Substitutions in an antibody Fv against a bacterial DUF4188 domain-containing protein

On this bacterial DUF4188 domain-containing protein, the antibody covers a largely hydrophobic helical surface and the loops and strands beside it. None of these binders has been made or assayed, so structures and binding effects alike are predictions.

Target sequence: MVQIGRFTAKHDGPLVVFLIGMRVNNWLRWREWLPVASAMGPMLSYLHQHPETGFLGANGPFFSPNFREIVTVQYWRSAEDLERFARQDPHLHPEAWRRFFRQSFKGGAVGIWHETYRAEAGAFESVYDNMPPYGLARATKAVPVRGKLESMRGRLSGSLGDSPRESAGPGP

Starting Fv: VH: QVQLVQSGAEVKKPGASVKVSCKAFGYTFDHHFYHWVRQAPGQGLEWVGWILPSIGWINYAQKFQGRVTMTRDTSISTAYMELSRLRSDDTAVYYCARLNLDYWALDIWGQGTMVTVSS VL: DIQMTQSPSSVSASVGDRVTIACRASESIDNLLNWYQQRPGKAPQLLIYAHSNLHSGVPSRFSGSGSGTDFTLTINSLQPEDFATYYCQQAKFPRLTFGGGTKLEIK

Predicted structure:
């Protein structure tokens, strides 16, 4: 449901943005690319059911204008969590997919890729205007754009958290 | 028996929407492209688009971009086509068809759904 | 999109005749051309796939030929049940295009 007005994501601490995609290079060789494409749905379903992995949420899938490419955007708690997941479950990560779907990749009819970006606390921000729950705000927590959150600087600082070390209040 | 069974005829007014269903029987639904093809009275076949149910991958003919939505429910082996902002020239029989991946051809067709748009 | 030009748009013929229907693509589609038969009031049915392969149950009097941009459907010894409309269709993914159709009528 579209939420009228502006909101942003509230997430304390660091964040990982993980882009994962595939490309169909030869449509007629469907035995090679279809298993890979079909693995994307179960991967996302598993991750949504298992937040203990460190998975926060996803956006997409998005399809390219030439209809050959599928891309998803994933949000993770840490790169360590993402790497652990990729090493331990061969049907759920594109690097493991190269080994798991080895026969699919031998002929080049399908390609895969990923890009991983680590953001420290204080190094990310978002704004959504008249959007449904979306992106990082859907993966974490949506809060109204109010007060200090009205500026980019304020939104960036929001990921630093409300820890007791954030301010040294007056002692007795 | 392998077949596609479509929902019944619809009569709609201009500006309304219609949603046509296409249920698969006798085979695994998820691993085939489902195409929608329409035919206005006395006219030829016009491709509307396709869906791959396993991931919801879609492709629409440019003429229908922004007005058509193709979806599916894999739990009941059913594909859907919804056409919005209907006009009188959308009056047609709407077919769903399975793309057979070995033939790269539409080998199984539904019986068709007549959609009539009139004031 | 690849445009498919089908000719003739209609043809009158008698039982036992030989009929040839032409289909031309606006660019090469390799061998990815299919033919469909549509009887009045019925859904289309696959007749020929990959330009020359008969679909299961299709009588041997039907044949397809051609390559590249120019394709033909031939019906030898026309039978009463063959009076229908015939469509060619290119399958060069991701978008499909049909020819305008050829109506085959009894003389």
């Amino acid at each position: 449901m579209v939420q009228i007005g502006r909101f942003t994501a509230k997430h304390d601490g660091p964040l990982v943005v993980f882009l994962i995609g595939m490309r169909v290079n030869n449509w007629l060789r469907w035995r090679e690319w279809l298993p890979v494409a079909s693995a994307m749905g179960p991967m996302l379903s598993y991750l949504h059911q298992h937040p203990e992995t460190g998975f926060l949420g996803a956006n997409g899938p998005f399809f390219s204008p030439n209809f050959r490419e599928i891309v998803t955007v994933q949000y993770w708690r840490s790169a360590e969590d993402l790497e652990r997941f990729a090493r331990q479950d061969p049907h759920l990560h594109p690097e493991a997919w190269r080994r798991f779907f080895r026969q699919s990749f031998k002929g080049g009819a399908v390609g895969i890729w990923h890009e991983t970006y680590r953001a420290e606390a204080g190094a990310f921000e978002s704004v959504y205007d008249n959007m449904p729950p979306y992106g990082l705000a859907r993966a974490t927590k949506a809060v109204p754009v109010r007060g200090k959150l009205e500026s980019m600087r304020g939104r960036l600082s929001g990921s630093l958290g409300d820890s007791p070390r954030e301010s040294a209040g007056p002692g007795p | 028996q392998v077949q596609l069974v479509q929902s019944g005829a619809e009569v709609k007014k201009p500006g309304a929407s219609v949603k046509v269903s296409c249920k698969a029987f006798g085979y695994t639904f998820d691993h085939h492209f489902y195409h929608w093809v329409r035919q206005a009275p006395g006219q030829g076949l016009e491709w509307v688009g396709w869906i791959l149910p396993s991931i919801g991958w879609i492709n629409y003919a440019q003429k229908f971009q922004g007005r058509v939505t193709m979806t599916r429910d894999t739990s009941i082996s059913t594909a859907y086509m919804e056409l919005s902002r209907l006009r009188s020239d959308d009056t047609a029989v709407y077919y769903c068809a399975r793309l057979n991946l070995d033939y790269w051809a539409l080998d199984i067709w539904g019986q068709g759904t007549m959609v009539t748009v009139s004031s | 999109d690849i445009q498919m030009t089908q000719s003739p748009s209609s043809v009158s013929a008698s039982v036992g005749d030989r009929v040839t229907i032409a289909c031309r693509a606006s660019e090469s589609i390799d061998n990815l051309l299919n033919w469909y038969q549509q009887r009045p009031g019925k859904a289309p049915q696959l007749l020929i796939y990959a330009h020359s392969n008969l679909h299961s149950g299709v009588p041997s009097r039907f044949s397809g030929s051609g390559s590249g941009t120019d394709f033909t459907l031939t019906i030898n010894s026309l039978q009463p049940e063959d009076f229908a409309t015939y469509y060619c269709q290119q399958a060069k993914f991701p978008r499909l295009t049909f020819g305008g159709g050829t109506k085959l009528e009894i003389k």

HC and LC mark the binder's heavy and light chains, each numbered sequentially, and unmarked residues belong to the target. Each mutant is built on the current lead, initially the starting Fv, and compared with it.

1. What follows from changing HC Trp57 to Leu, where the CDR-H2 indole lies against target Val24, Trp27, Phe63, Phe67, Arg68 and Ile70? The substitution is predicted to impair binding severely. No reliable pose emerges, probably because leucine is too small to span this broad, aromatic patch.

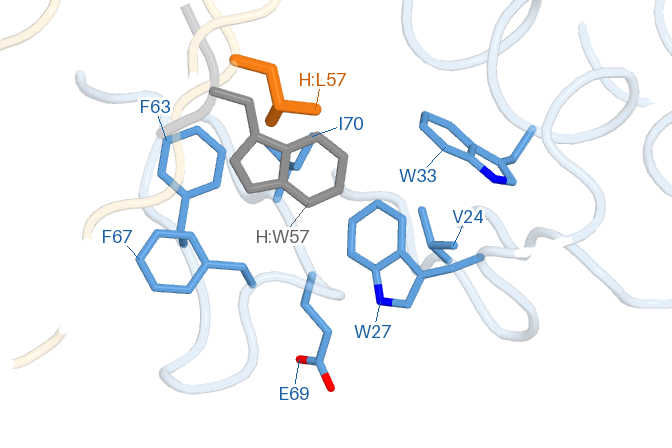
HC Trp57 to Leu near target Trp27, Phe63 and Phe67, with the old side chain gray, the new one orange and target residues blue. Each close-up shows one of several predicted models, with close polar atoms joined by dashes; the text goes by what most predictions agree on, which may be fewer bonds.

2. How does HC His31 to Asp fare together with HC Trp104 to Phe? The CDR-H1 histidine grazes Leu34 and Ser38, while the CDR-H3 tryptophan rests on Trp27 and Leu28. This mutant is expected to be a stronger binder and becomes the current lead. HC Asp31 hydrogen-bonds to Ser38, and HC Phe104 meets Leu28 and Trp30. Either the polar bond or the smaller ring's fit could be responsible.

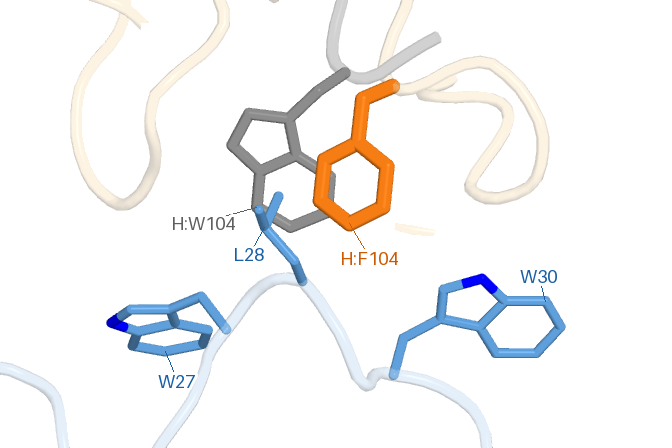
HC Trp104 to Phe beside target Trp27, Leu28 and Trp30.

3. HC Ile55 in CDR-H2 now touches Met40, Pro61, Phe63 and Ile70. What does HC Ile55 to Leu do? It is computed to be highly unfavorable, and the complex cannot be placed with confidence. Since these side chains are isomers, shape seems to matter beyond hydrophobicity.

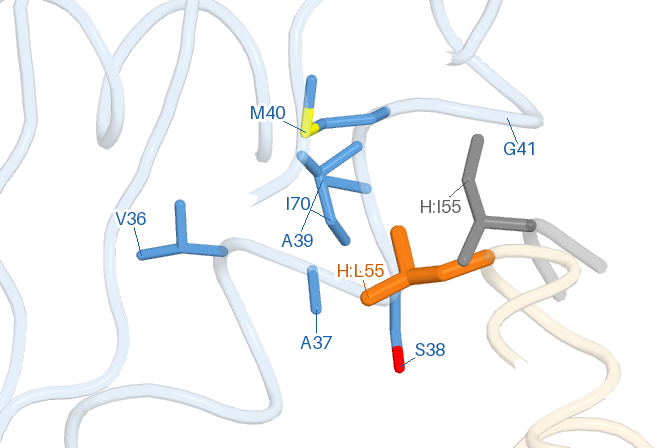
HC Ile55 to Leu, overlaid on the lead's pose near target Ala37, Met40 and Ile70.

4. What is the effect of HC Leu101 to Pro, at a CDR-H3 residue that contacts Trp30 and Leu34 and hydrogen-bonds to Trp30 through its backbone? It is predicted to be deleterious. Proline only brushes those residues, and the bond disappears. Its compact ring and missing amide hydrogen may cost more than is regained elsewhere, including a backbone bond from HC Asp102 to Arg31.

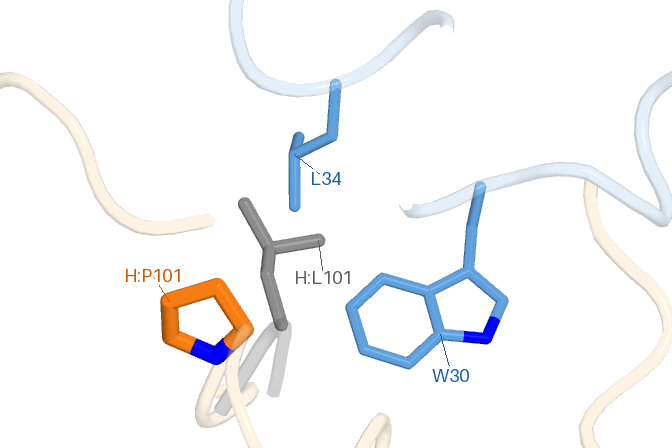
HC Leu101 to Pro beside target Trp30 and Leu34, in the mutant's pose.

5. How does HC Ile55 to Tyr affect the site formed by Met40, Pro61, Phe63 and Ile70? A much weaker binder is expected. There is no dependable pose to inspect, but a long ring with a polar tip may fit poorly so near the helix.

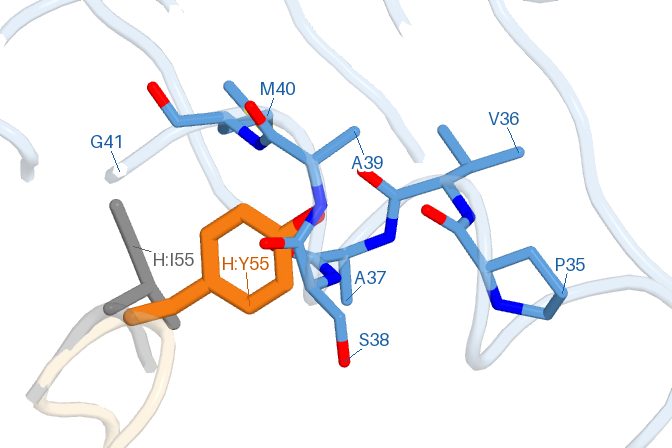
HC Ile55 to Tyr, overlaid on the lead's pose near target Ala37, Ser38 and Met40.

6. LC Leu32 in CDR-L1 leans on Leu28. What comes of LC Leu32 to Gly? The substitution is predicted to be neutral and is not kept. Glycine merely skims Arg31, and LC Phe93 leaves Trp27. New contacts of LC Pro94 with Leu28 and HC Asn59 with Trp27 may compensate.

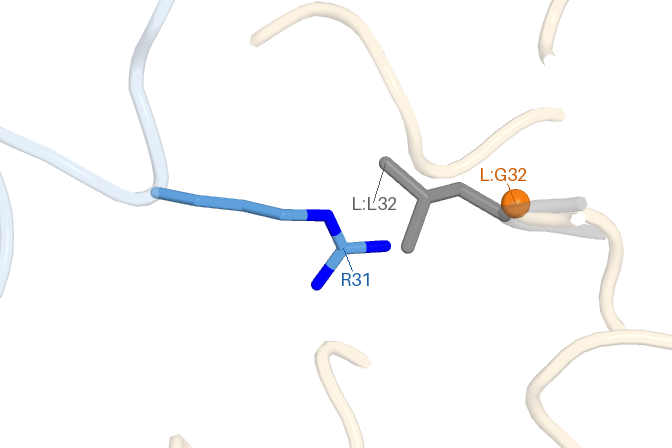
LC Leu32 to Gly beside target Arg31, in the mutant's pose.

7. What happens when HC Phe104 to Val accompanies LC Phe93 to Tyr? The former ring covers Leu28 and Trp30, and the latter, in CDR-L3, touches Trp27. The pair is predicted to impair binding greatly. Valine retains only Trp30, while tyrosine moves to Leu28. Thinner packing around Trp27 and Leu28 is a plausible cause, though neither substitution is isolated.

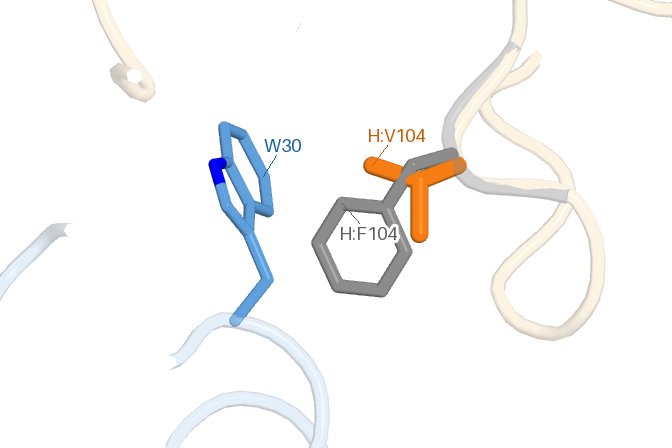
HC Phe104 to Val beside target Trp30, in the mutant's pose.

8. HC Gly56 scarcely reaches Phe63, whereas HC Leu101 engages Trp30 and Leu34. What results from HC Gly56 to Met with HC Leu101 to Met? The combination is computed to be unfavorable. HC Met56 adds no firm contact, and HC Met101 keeps Leu34 but loses both packing and backbone bonding to Trp30. That loss may explain the result, although replacing a flexible glycine could contribute.

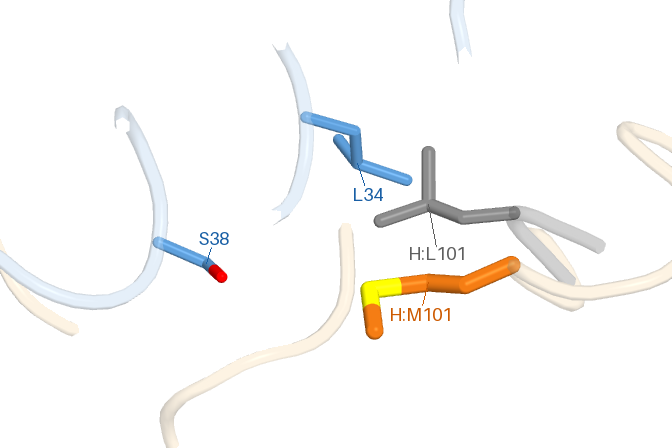
HC Leu101 to Met near target Leu34 and Ser38, in the mutant's pose.

9. What does LC Phe93 to Pro do, given that the phenyl ring sits against Trp27? It is predicted to improve binding and is carried into the current lead. Proline contacts both Trp27 and Leu28, although HC Ile55 loses Ile70. Next to LC Pro94, it may stiffen CDR-L3 in a shape that suits this hydrophobic target loop.

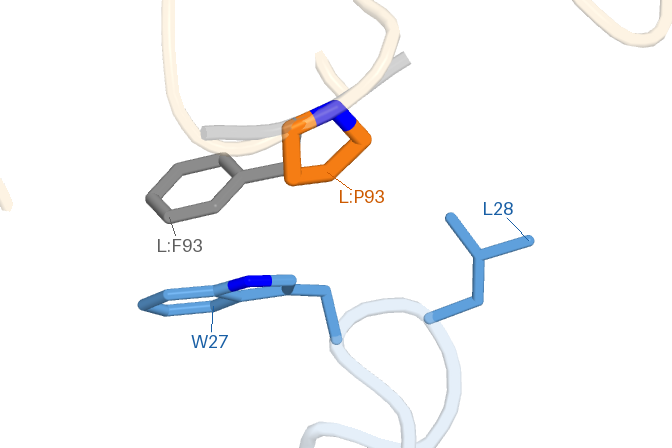
LC Phe93 to Pro beside target Trp27 and Leu28.

10. In CDR-H2, HC Leu52 touches Leu34, and HC Ile55 touches Met40, Pro61 and Phe63. How does HC Leu52 to Phe combine with HC Ile55 to Leu? The pair is predicted to be neutral, so the lead stands. Phenylalanine spans Leu34, Ala37 and Ser38, leucine trades Phe63 for Ile70, and HC Ser54 loses its hydrogen bond to Ser38. Wider helix coverage may offset a cost from the leucine.

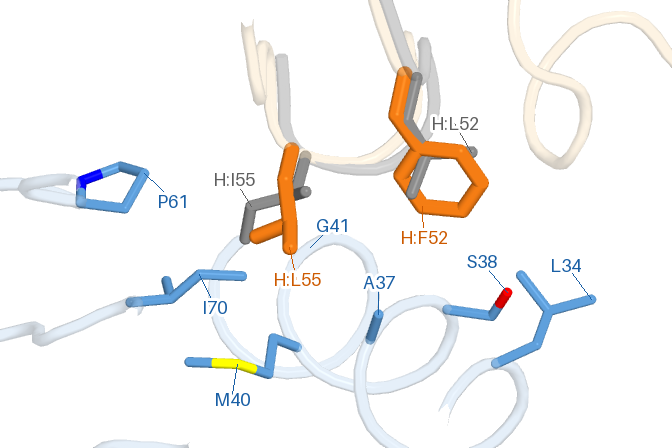
HC Leu52 to Phe and HC Ile55 to Leu among target Leu34, Ala37, Ser38, Met40 and Ile70.

11. What about HC Phe33 to Gln plus HC Ile55 to Tyr, where the CDR-H1 ring meets target Trp33 and the isoleucine meets Met40, Pro61 and Phe63? This mutant is expected to be a far weaker binder, with no trustworthy pose. The tyrosine was already damaging alone, so the glutamine's share is unknown.

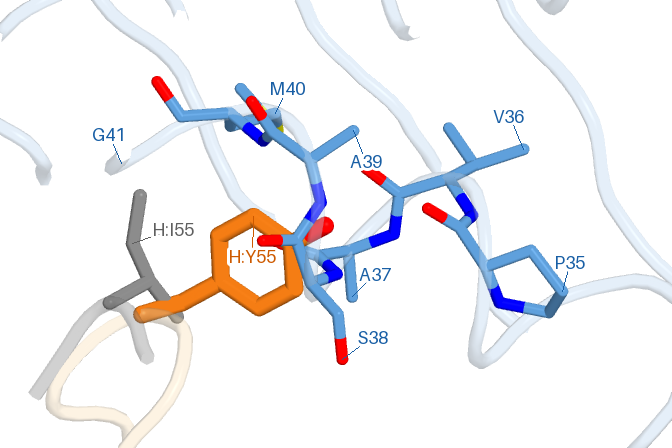
HC Ile55 to Tyr, overlaid on the lead's pose near target Ala37, Met40 and Gly41.

12. Neither HC Tyr103 in CDR-H3 nor LC Lys92 in CDR-L3 keeps a consistent target contact. What follows from HC Tyr103 to Ser with LC Lys92 to Asn? Together they are predicted to be strongly deleterious. Serine stays clear of the target and asparagine grazes Leu28, while HC Asp31 loses its bond to Ser38 and HC Ile55 leaves Pro61. The local contacts do not explain so large an effect.

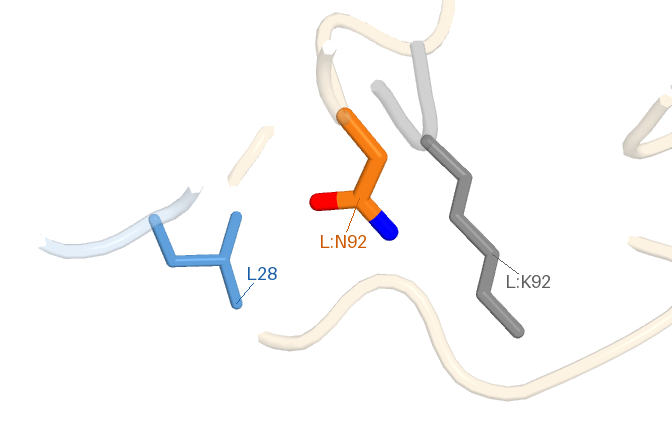
LC Lys92 to Asn beside target Leu28.

13. With LC Pro93 in place, how does HC Ile55 to Leu fare alone at the site of Met40, Pro61 and Phe63? It is again computed to be very unfavorable, and no convincing pose is found. The contrast with mutant 10 suggests that HC Phe52 is what makes leucine tolerable there.

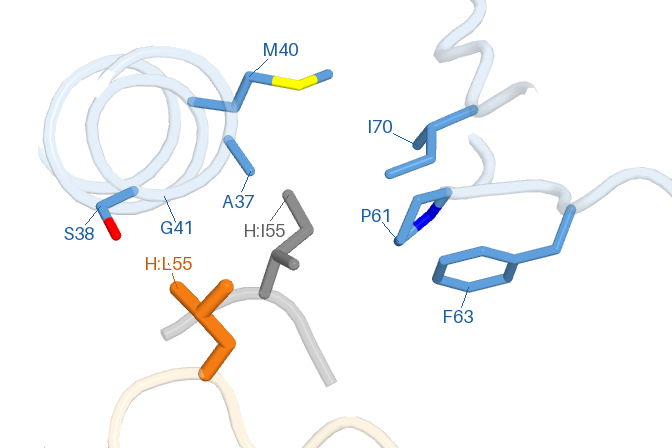
HC Ile55 to Leu near target Met40, Pro61 and Phe63.

14. What if HC Ile55 to Leu, at that same site, comes with LC His55 to Tyr, at a CDR-L2 position lacking stable target contact? Binding is predicted to be sharply impaired. The pose shifts, leaving the leucine on Ser38 and the tyrosine unengaged. HC Asp31 and HC Ser54 lose their bonds to Ser38, which new contacts between HC Asp102 and Trp30 apparently cannot repay.

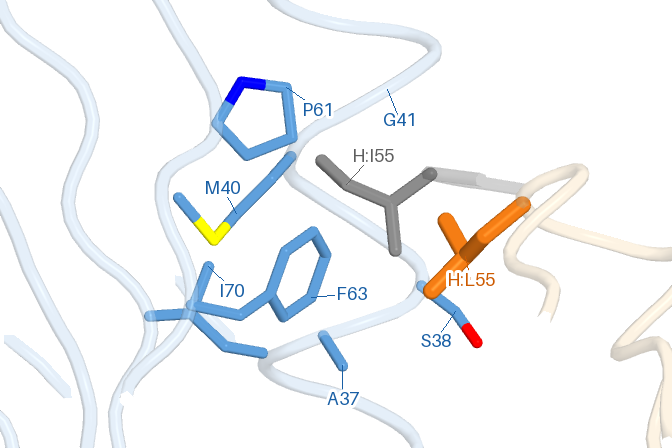
HC Ile55 to Leu near target Ser38, Met40 and Pro61.

15. How does HC Ile55 to Leu pair with LC His51 to Phe? The isoleucine contacts Met40, Pro61 and Phe63, while the CDR-L2 histidine has no lasting target partner. A much weaker binder is expected, and its placement is uncertain. The leucine alone could account for this.

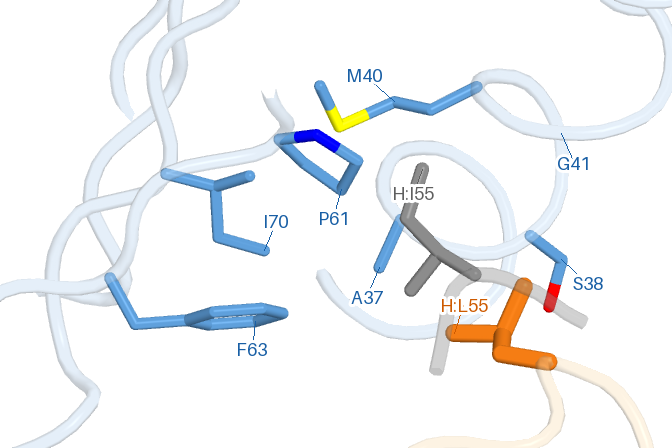
HC Ile55 to Leu near target Met40, Phe63 and Ile70.

16. What comes of HC Leu52 to Phe with HC Tyr103 to Ser, where the leucine touches Leu34 and the tyrosine has no regular contact? The pair is predicted to be beneficial and becomes the current lead. HC Phe52 covers Leu34, Ala37 and Ser38, while HC Ser103 remains unengaged. HC Ser54 now bonds to the Ser38 backbone, HC Ile55 gains Gly41 and HC Trp50 gains Trp27, though HC Trp57 leaves Val24. The ring's broader reach is a likely contributor, but an indirect effect of the serine cannot be excluded.

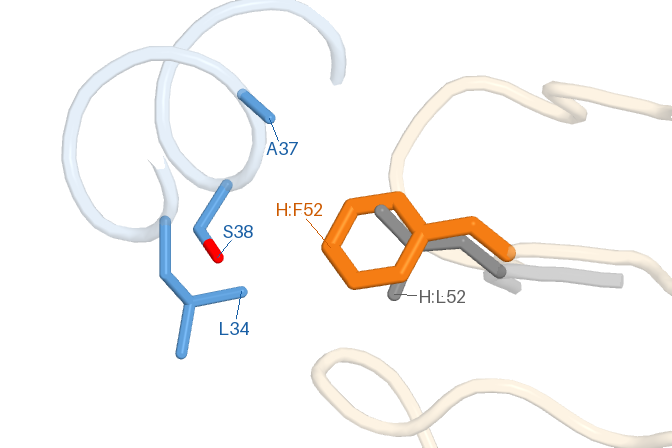
HC Leu52 to Phe beside target Leu34, Ala37 and Ser38.

17. HC Asp31 bonds to Ser38, and HC Ile55 now contacts Met40, Gly41, Pro61 and Ile70. What does HC Asp31 to His do alongside HC Ile55 to Leu? The result is computed to be highly unfavorable. Histidine only brushes Leu34, leucine hardly reaches Ala37 and Ser38, and contacts elsewhere with Trp30, Phe67 and Arg68 are lost. HC Phe52 apparently cannot make up for both substitutions together.

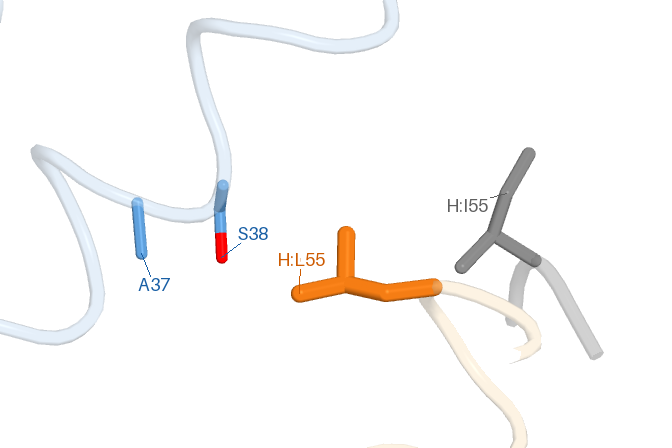
HC Ile55 to Leu near target Ala37 and Ser38, in the mutant's pose.

The best design overall is mutant 16, which carries HC His31 to Asp, HC Leu52 to Phe, HC Tyr103 to Ser, HC Trp104 to Phe and LC Phe93 to Pro. It is expected to be a far stronger binder than the starting Fv, and its interface is modelled with confidence.

Its sequence: VH: QVQLVQSGAEVKKPGASVKVSCKAFGYTFDDHFYHWVRQAPGQGLEWVGWIFPSIGWINYAQKFQGRVTMTRDTSISTAYMELSRLRSDDTAVYYCARLNLDSFALDIWGQGTMVTVSS VL: DIQMTQSPSSVSASVGDRVTIACRASESIDNLLNWYQQRPGKAPQLLIYAHSNLHSGVPSRFSGSGSGTDFTLTINSLQPEDFATYYCQQAKPPRLTFGGGTKLEIK

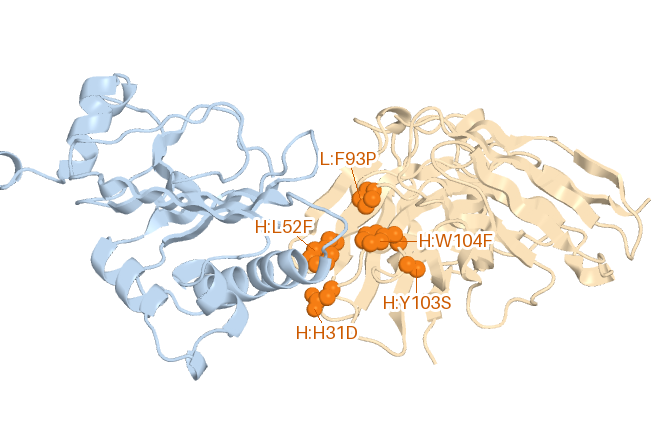
The whole complex, with the target pale blue, the binder pale orange and side chains that differ from the start as orange spheres.

The predictions favor a closely fitted hydrophobic CDR-H2: a large aromatic at HC Trp57 across Trp27, Phe63 and Ile70, and a beta-branched HC Ile55 against Met40 and Pro61. They also favor HC Leu101 for its packing and backbone bond to Trp30, and a compact, rigid LC Pro93 against Trp27 and Leu28.

Phenyl rings at HC positions 52 and 104 and a hydrogen-bond acceptor at HC position 31 belong to the favored pattern, although each arrives with a partner substitution. The modelled interface also retains HC Phe33 on Trp33 and the salt bridge from HC Asp102 to Arg31, neither probed alone.

The predictions argue against shrinking HC Trp57, placing tyrosine or leucine at HC position 55, and loosening the hold of HC Leu101 on Trp30. On this surface, even exchanging one hydrophobic side chain for its isomer can carry a large predicted cost.